How does an antibody hold a surface where acids, arginines and greasy side chains lie side by side? It has to cover the hydrophobic parts without burying a charge that has no partner. That is the problem posed by our target, an RNA-binding S4 domain-containing protein from Pseudomonadota.

Here is the target: MRLDRFLCCARIVKTRGQAQDMAESGHVRIDGRAVNKAATPVRIGCVIAFATPGGYVRALRIAALPVRRGPSEEARACYDELIENARAPAPSVDAASARA

And here is our starting antibody Fv: VH: QVQLVQSGAEVKKPGSSVKVSCKASGGTFSNYTISWVRQAPGQGLEYLGYIQLLDGVTRYNQKFKGRVTITADKSTSTAYMELSSLRSEDTAVYYCARLRYIGDNPRYGAYWGQGTMVTVSS VL: DVVMTQSPLSLPVTLGQPASISCRSSQSLVIFLGINLLYWFQQRPGQSPRRLIYKASDRDSGVPDRFSGSGSGTDFTLKISRVEAEDVGVYYCMQDTEFPTTFGQGTKLEIK

Predicted structure:
Amino acid sequence: MRLDRFLCCARIVKTRGQAQDMAESGHVRIDGRAVNKAATPVRIGCVIAFATPGGYVRALRIAALPVRRGPSEEARACYDELIENARAPAPSVDAASARA
Amino acid sequence: QVQLVQSGAEVKKPGSSVKVSCKASGGTFSNYTISWVRQAPGQGLEYLGYIQLLDGVTRYNQKFKGRVTITADKSTSTAYMELSSLRSEDTAVYYCARLRYIGDNPRYGAYWGQGTMVTVSS
Amino acid sequence: DVVMTQSPLSLPVTLGQPASISCRSSQSLVIFLGINLLYWFQQRPGQSPRRLIYKASDRDSGVPDRFSGSGSGTDFTLKISRVEAEDVGVYYCMQDTEFPTTFGQGTKLEIK
């Protein structure tokens, strides 16, 4: 299943446009690896991680692949929320530039 | 300060079932994941499954082949774990735990219940 | 299942000396930049486990600063800078990136 379709159908974002923008942002990780293509394949057991606008990290393990963007209950059944209340690392923690 | 308080020890015959309760006290709980873990005497920790309290979503370790059922009652802040078709190798201490909190607010920390000894004996 | 391998399984230590426990996972535990879902627990004799470390290196509230966690990816270490008598017990690492959640075998720390 495409990453952008999962993000939309699982109600992580509201629209397909938002899902594509999020998937192409370079700020989504799948199984710890950064991705930047909306068509990146995902499957049951993949861990999708990203920072929210509020500065928290979400980490979602795919439990089912949605066939449509259904109601909230159907969407919530598609993933397992792995962490609670994790603050995103400070911007200077980027591994490519933030060495101390 | 939040605590997880479990039901008392149980002695069961093979083939029967056991249901262990886990009550959160001393605070509020919602949006938590409650995990169930067991420990046979002198052995390590073994994961049974979880319930996410917000939406009631459950997952079970396939090692137990559908013998485990996890439920919750939000009105009483209580989670339950039921293990069916009991065998002697199911003799263990059963723990409930909140394992997924990784924030820095001490009011919402990670906690283990006191454990419930389940003895399966002919 | 993700296999968690601890070393050593038995760790006799002289009071006041350092102790080090290794944990290796069969796959990477990194989920986000700087976040590994690797946890350390202490179980004192006759007690429930207690969380010491989360995100591989963050100490839980009330955990003494003589405990430290390090590592990333697949190789992790719990260190005790100066072992005290109350540190006797079994130490477990745990991963929570892939279901089912799995634990290391445990490391029994004893005072010799």

Numbering is sequential along each chain. Antibody residues carry the label VH or VL, and unlabelled residues belong to the target. Every structure and outcome here comes from computation, with nothing measured by experiment. Each candidate is compared with the best design so far, the parent sequence.

## VH 50 and 100

We begin in VH, with Y to Q at position 50 and R to Y at position 100. The tyrosine hydrogen-bonds to D80, while the arginine forms a salt bridge with D80 and contacts E81, L82 and E84. This candidate ranks far lower. No reliable pose emerges, but removing two partners of D80 is a plausible cause.

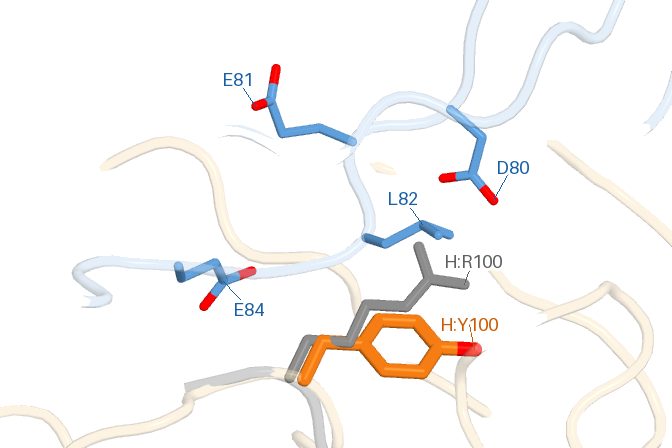
VH R to Y at position 100, overlaid on the parent pose, with the old side chain gray, the new orange, and target D80, E81, L82 and E84 blue. Here and below, any dashes link polar atoms that lie close in one sampled model; a bond that most other predictions lack is treated as absent in the text.

## VL 37 and 99

In VL, we change L to F at position 37, which rests against L82 and I83, and F to Y at position 99, which grazes R61. The pair scores far below the parent sequence. Without a dependable structure, crowding by the larger side chains is only a guess.

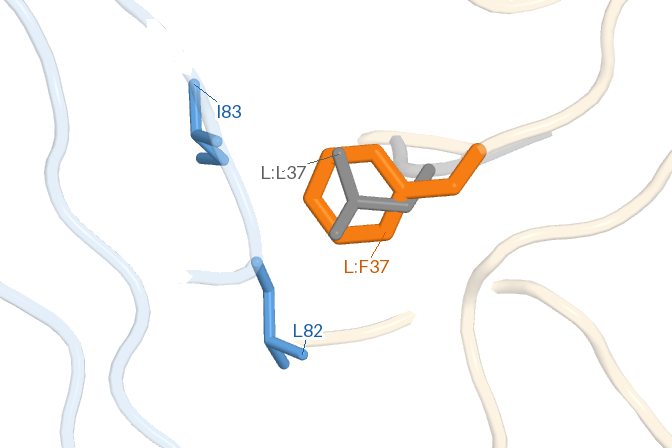
VL L to F at position 37, beside L82 and I83.

## VH 52 and 101

Next, VH takes Q to H at position 52 and Y to K at position 101. The glutamine hydrogen-bonds to D80 and the E81 backbone, and the tyrosine touches N85. The result ranks far lower, and its placement is too uncertain to tell us why.

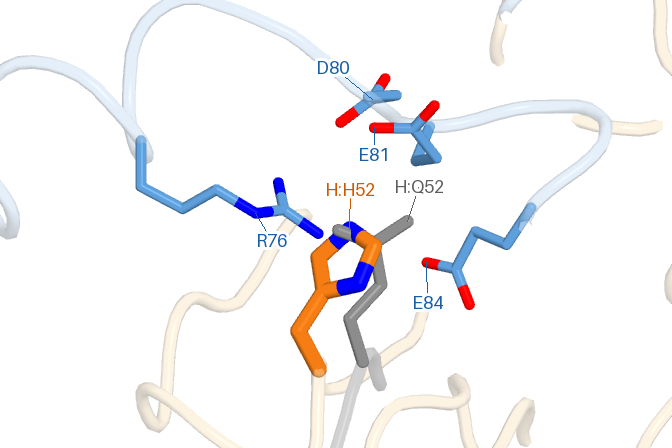
VH Q to H at position 52, near R76, D80, E81 and E84.

## VL 33

Now consider L to P at position 33 of VL, where leucine contacts D94. This candidate scores far above the start and becomes the parent sequence. Proline settles against R29, and the VL D96 backbone gains a hydrogen bond to R61, although VH T33 loses its bonds to E84. Proline's rigidity may hold CDR-L1 in a suitable shape.

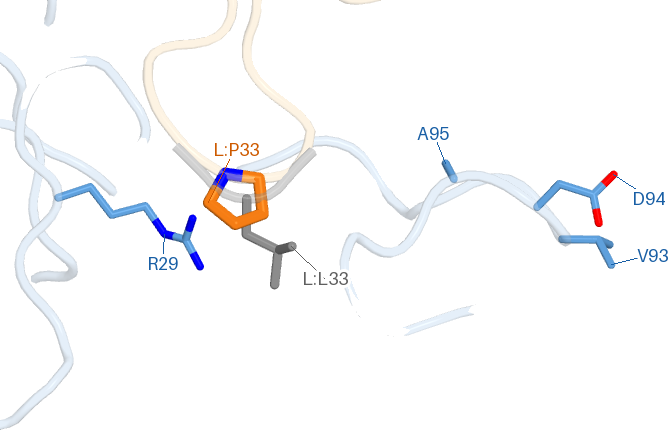
VL L to P at position 33, with R29 and D94.

## VH 101 and VL 37

We pair Y to R at position 101 of VH, now against A86, with L to I at position 37 of VL, against L82 and I83. Together they rank lower. Arginine gains a salt bridge to E84, but isoleucine reaches only I83. Losing L82 or the aromatic ring may outweigh the new charge pair.

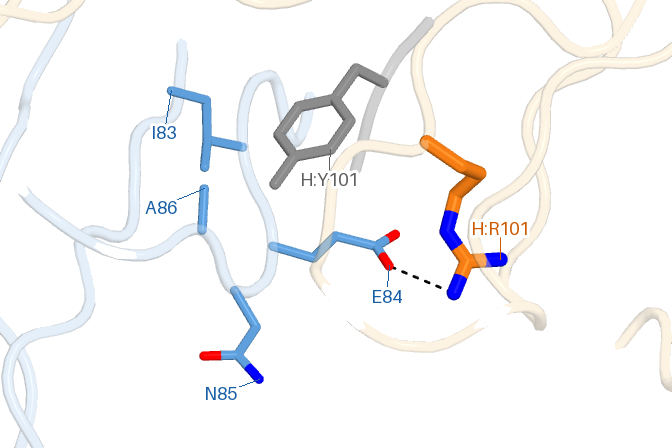
VH Y to R at position 101, alongside I83 through A86.

## VL 31 and 34

Here VL receives I to Q at position 31 and G to F at position 34. The isoleucine lies against V47 and I83, and the glycine skims P89. The candidate scores far below its parent. There is no trustworthy pose, though lost hydrophobic packing or a strained loop could be responsible.

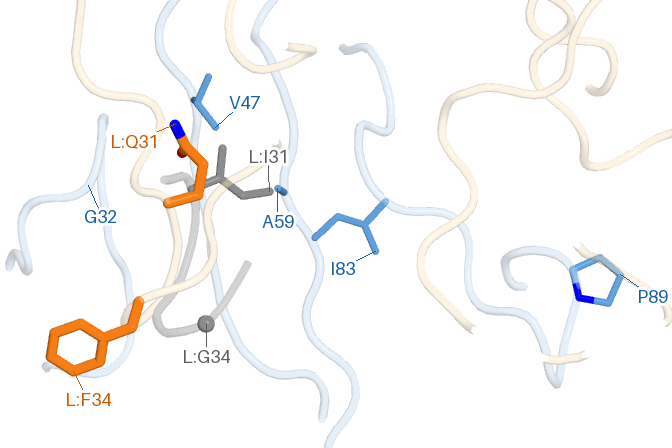
VL I to Q at position 31 and G to F at position 34, near V47, I83 and P89.

## VL 96

What about D to I at position 96 of VL, whose backbone hydrogen-bonds to R61? It ranks lower. That bond survives, isoleucine meets L82, and VH R98 gains a salt bridge to E84, but the pose shifts. The added contacts alone don't explain the decline.

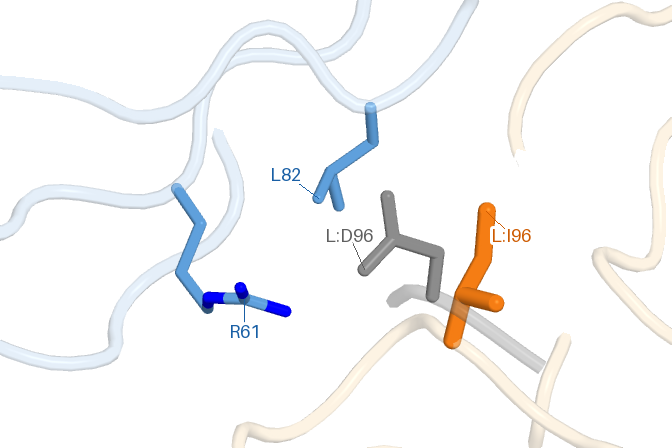
VL D to I at position 96, with R61 and L82.

## VH 102 and VL 32

We try I to P at position 102 of VH, which brushes L82 through N85, and F to Y at position 32 of VL, which covers A49, F50, A51 and V57. The candidate ranks about level, so the parent sequence stays. Tyrosine trades A51 for R29 and keeps the rest, suggesting that either ring fits.

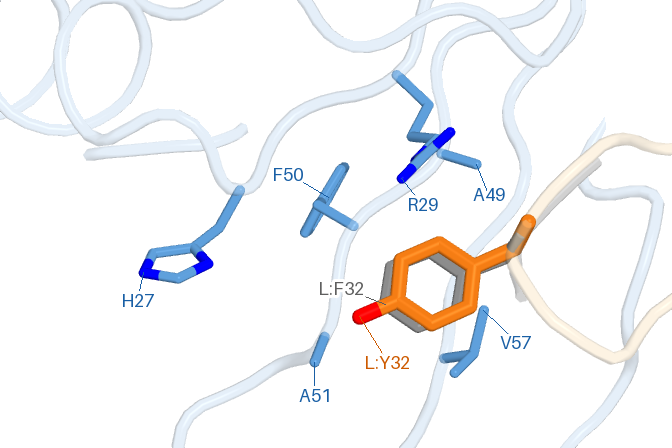
VL F to Y at position 32, among R29, A49, F50, A51 and V57.

## VH 52 and VL 97

Q to H at position 52 of VH returns, alongside T to D at position 97 of VL. The glutamine now bonds to the Y79 backbone, and the threonine's backbone bonds to R61. This combination ranks far lower. The R61 bond persists, but histidine only grazes D80. Both candidates with this histidine fare badly, which casts suspicion on it without isolating it.

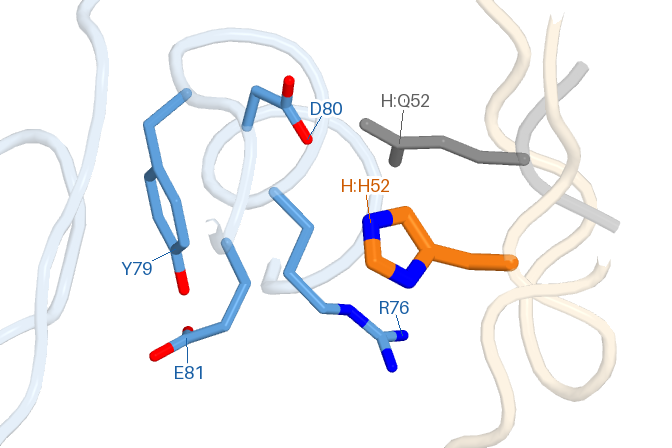
VH Q to H at position 52, near Y79, D80 and E81.

## VH 102 and VL 30

Next come I to T at position 102 of VH and V to L at position 30 of VL. The old residues lightly touch L82 through N85, and D31 and G32, respectively. The candidate scores above its parent, and we carry both changes forward. The new contacts are faint too, leaving the gain unexplained.

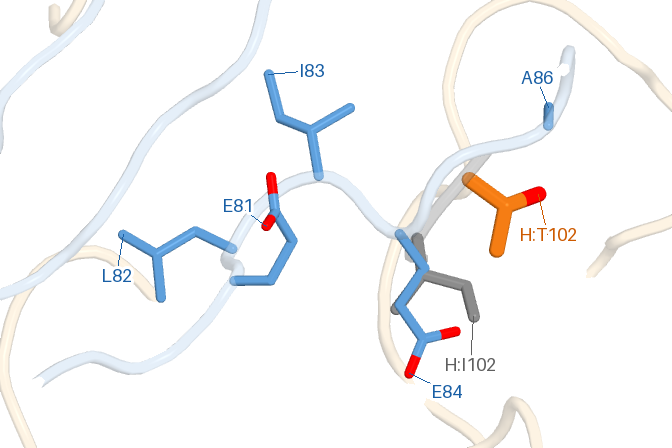
VH I to T at position 102, beside L82, I83 and E84.

## Position 33 in both chains

In VH we make T to V at position 33, where threonine is again hydrogen-bonded to E84. In VL we make P to L at position 33, against R29. The result scores far below the parent sequence. Valine, lacking a hydroxyl, holds no lasting contact, and leucine merely brushes R29 and P89. Both losses may matter, though only the proline's value has been tested alone.

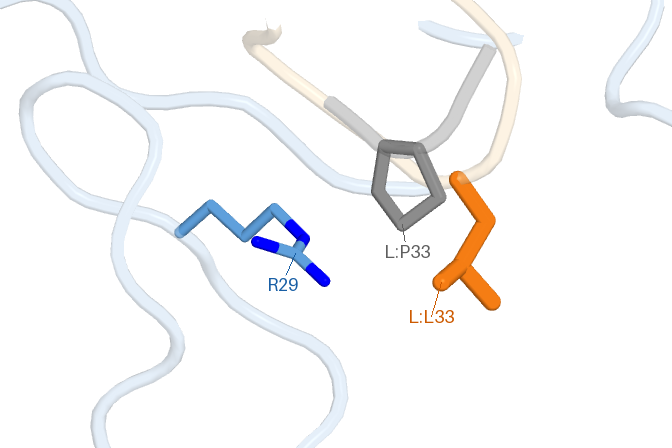
VL P to L at position 33, next to R29.

## VH 54 and 107

VH now takes L to P at position 54, which leans on R76, and R to D at position 107, which has no stable target contact. This candidate ranks higher and becomes the parent sequence. Neither new residue steadily touches the target, but VH D55 gains a salt bridge to R76. Proline may reposition its neighbour, although we can't separate the two changes.

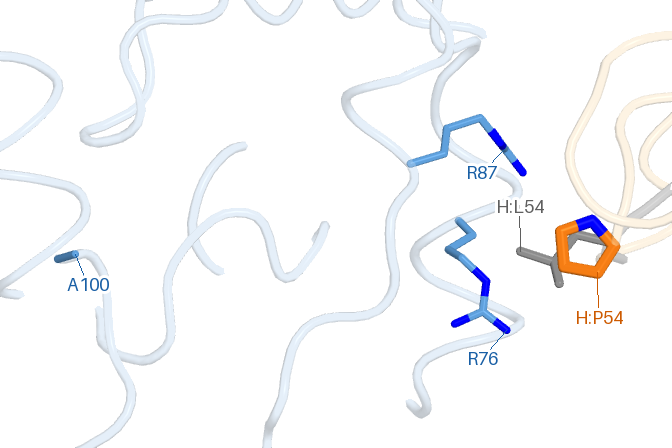
VH L to P at position 54, with R76, R87 and A100.

## VH 55 and VL 30

We follow with D to Y at position 55 of VH, the partner of R76, and L to K at position 30 of VL, which skims D31 and G32. The ranking is essentially unchanged, and neither is kept. Tyrosine lies along S72, E73 and R76, perhaps making up for the salt bridge, while lysine remains peripheral.

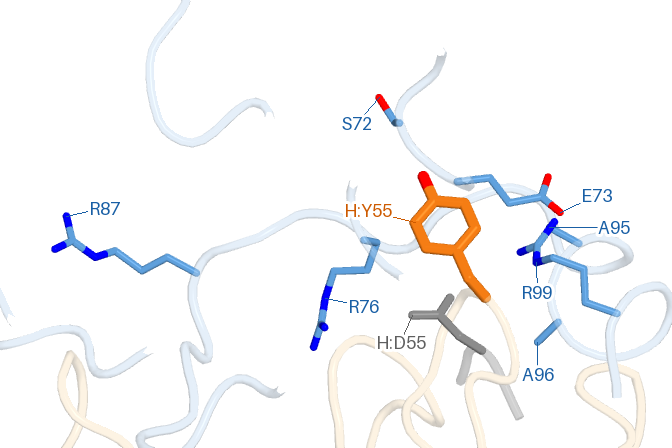
VH D to Y at position 55, near S72, E73 and R76.

## VH 102 and VL 33

Take T to P at position 102 of VH, which shares a backbone hydrogen bond with N85, and P to E at position 33 of VL, against R29. They score below the parent sequence. Glutamate forms a salt bridge with R29, and the new proline touches E84. However, the N85 bond disappears, as does the backbone bond between VH Y101 and E84. Loop geometry may count for more than the added charge pair.

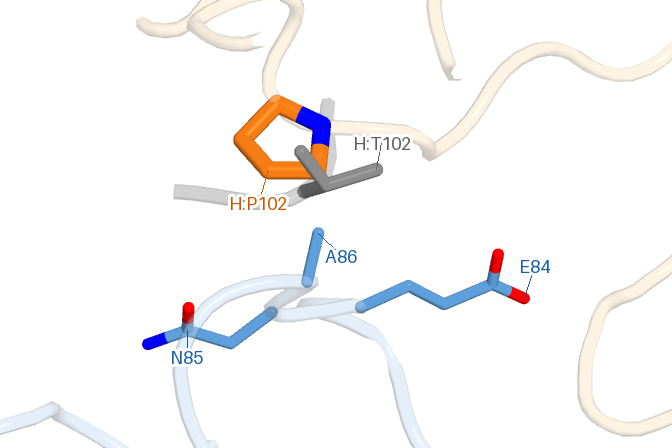
VH T to P at position 102, alongside E84, N85 and A86.

## VH 50 and VL 32

Now we change Y to R at position 50 of VH, a partner of D80, and F to L at position 32 of VL, which covers R29, A49, F50 and V57. The candidate ranks far lower. Arginine finds no steady partner, leucine misses F50, and the pose moves. At least one ring probably helps seat the antibody.

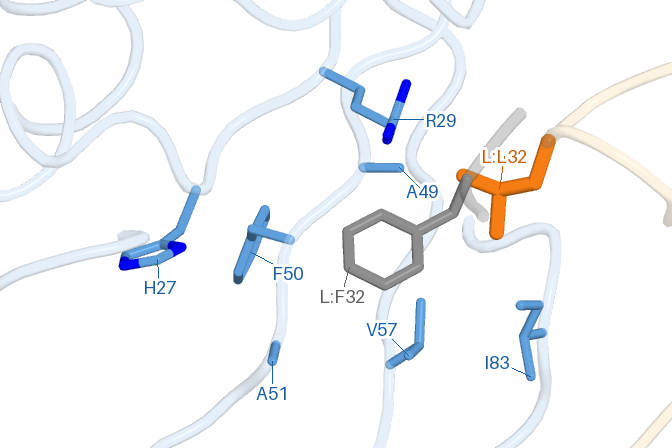
VL F to L at position 32, among R29, A49, F50 and V57.

## VH 54 and VL 31

Consider P to E at position 54 of VH, which has no persistent contact, with I to H at position 31 of VL, against V47. This pair scores far below its parent. Glutamate forms a salt bridge with R76 and histidine still meets V47, but VH R100 loses its bond to the E81 backbone. Like glutamine earlier, histidine may be too polar here, though neither is tested alone.

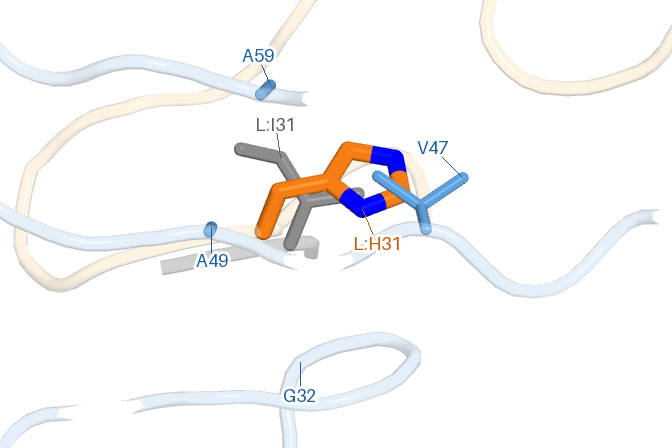
VL I to H at position 31, near V47, A49 and A59.

## What this target wants

The best design combines VH P54, T102 and D107 with VL L30 and P33. It ranks far higher than the start, and its interface is confidently predicted.

Here is its sequence: VH: QVQLVQSGAEVKKPGSSVKVSCKASGGTFSNYTISWVRQAPGQGLEYLGYIQLPDGVTRYNQKFKGRVTITADKSTSTAYMELSSLRSEDTAVYYCARLRYTGDNPDYGAYWGQGTMVTVSS VL: DVVMTQSPLSLPVTLGQPASISCRSSQSLLIFPGINLLYWFQQRPGQSPRRLIYKASDRDSGVPDRFSGSGSGTDFTLKISRVEAEDVGVYYCMQDTEFPTTFGQGTKLEIK

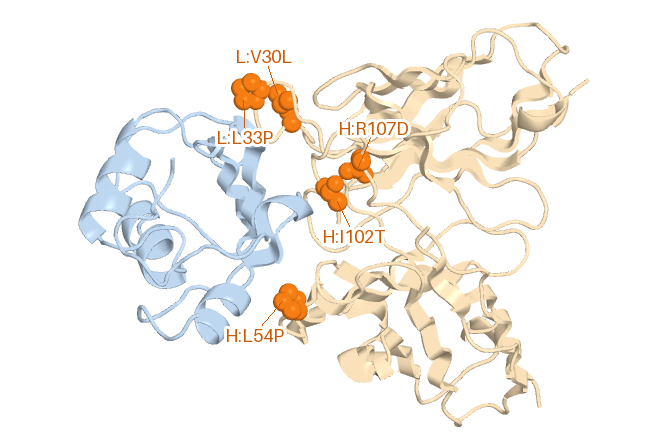
The final complex, with the target pale blue, the antibody pale orange, and side chains that differ from the start as orange spheres.

In VH, the predictions favor polar partners for the target's acids: Y50, Q52 and R100 around D80, and the VH T33 hydroxyl for E84. VH Y101 and T102 pair with the target's backbone, and VH position 55 appears to accept an acid or a tyrosine beside R76.

In VL, they favor hydrophobic cover: isoleucine at position 31 for V47, an aromatic ring at 32 for A49, F50 and V57, and leucine at 37 for L82. Proline at VL position 33, against R29, has the clearest support, since most other preferences rest on paired changes. The predictions argue against polar residues at VL position 31, against stripping D80 of its partners, and against giving up packing or backbone bonds for an extra salt bridge.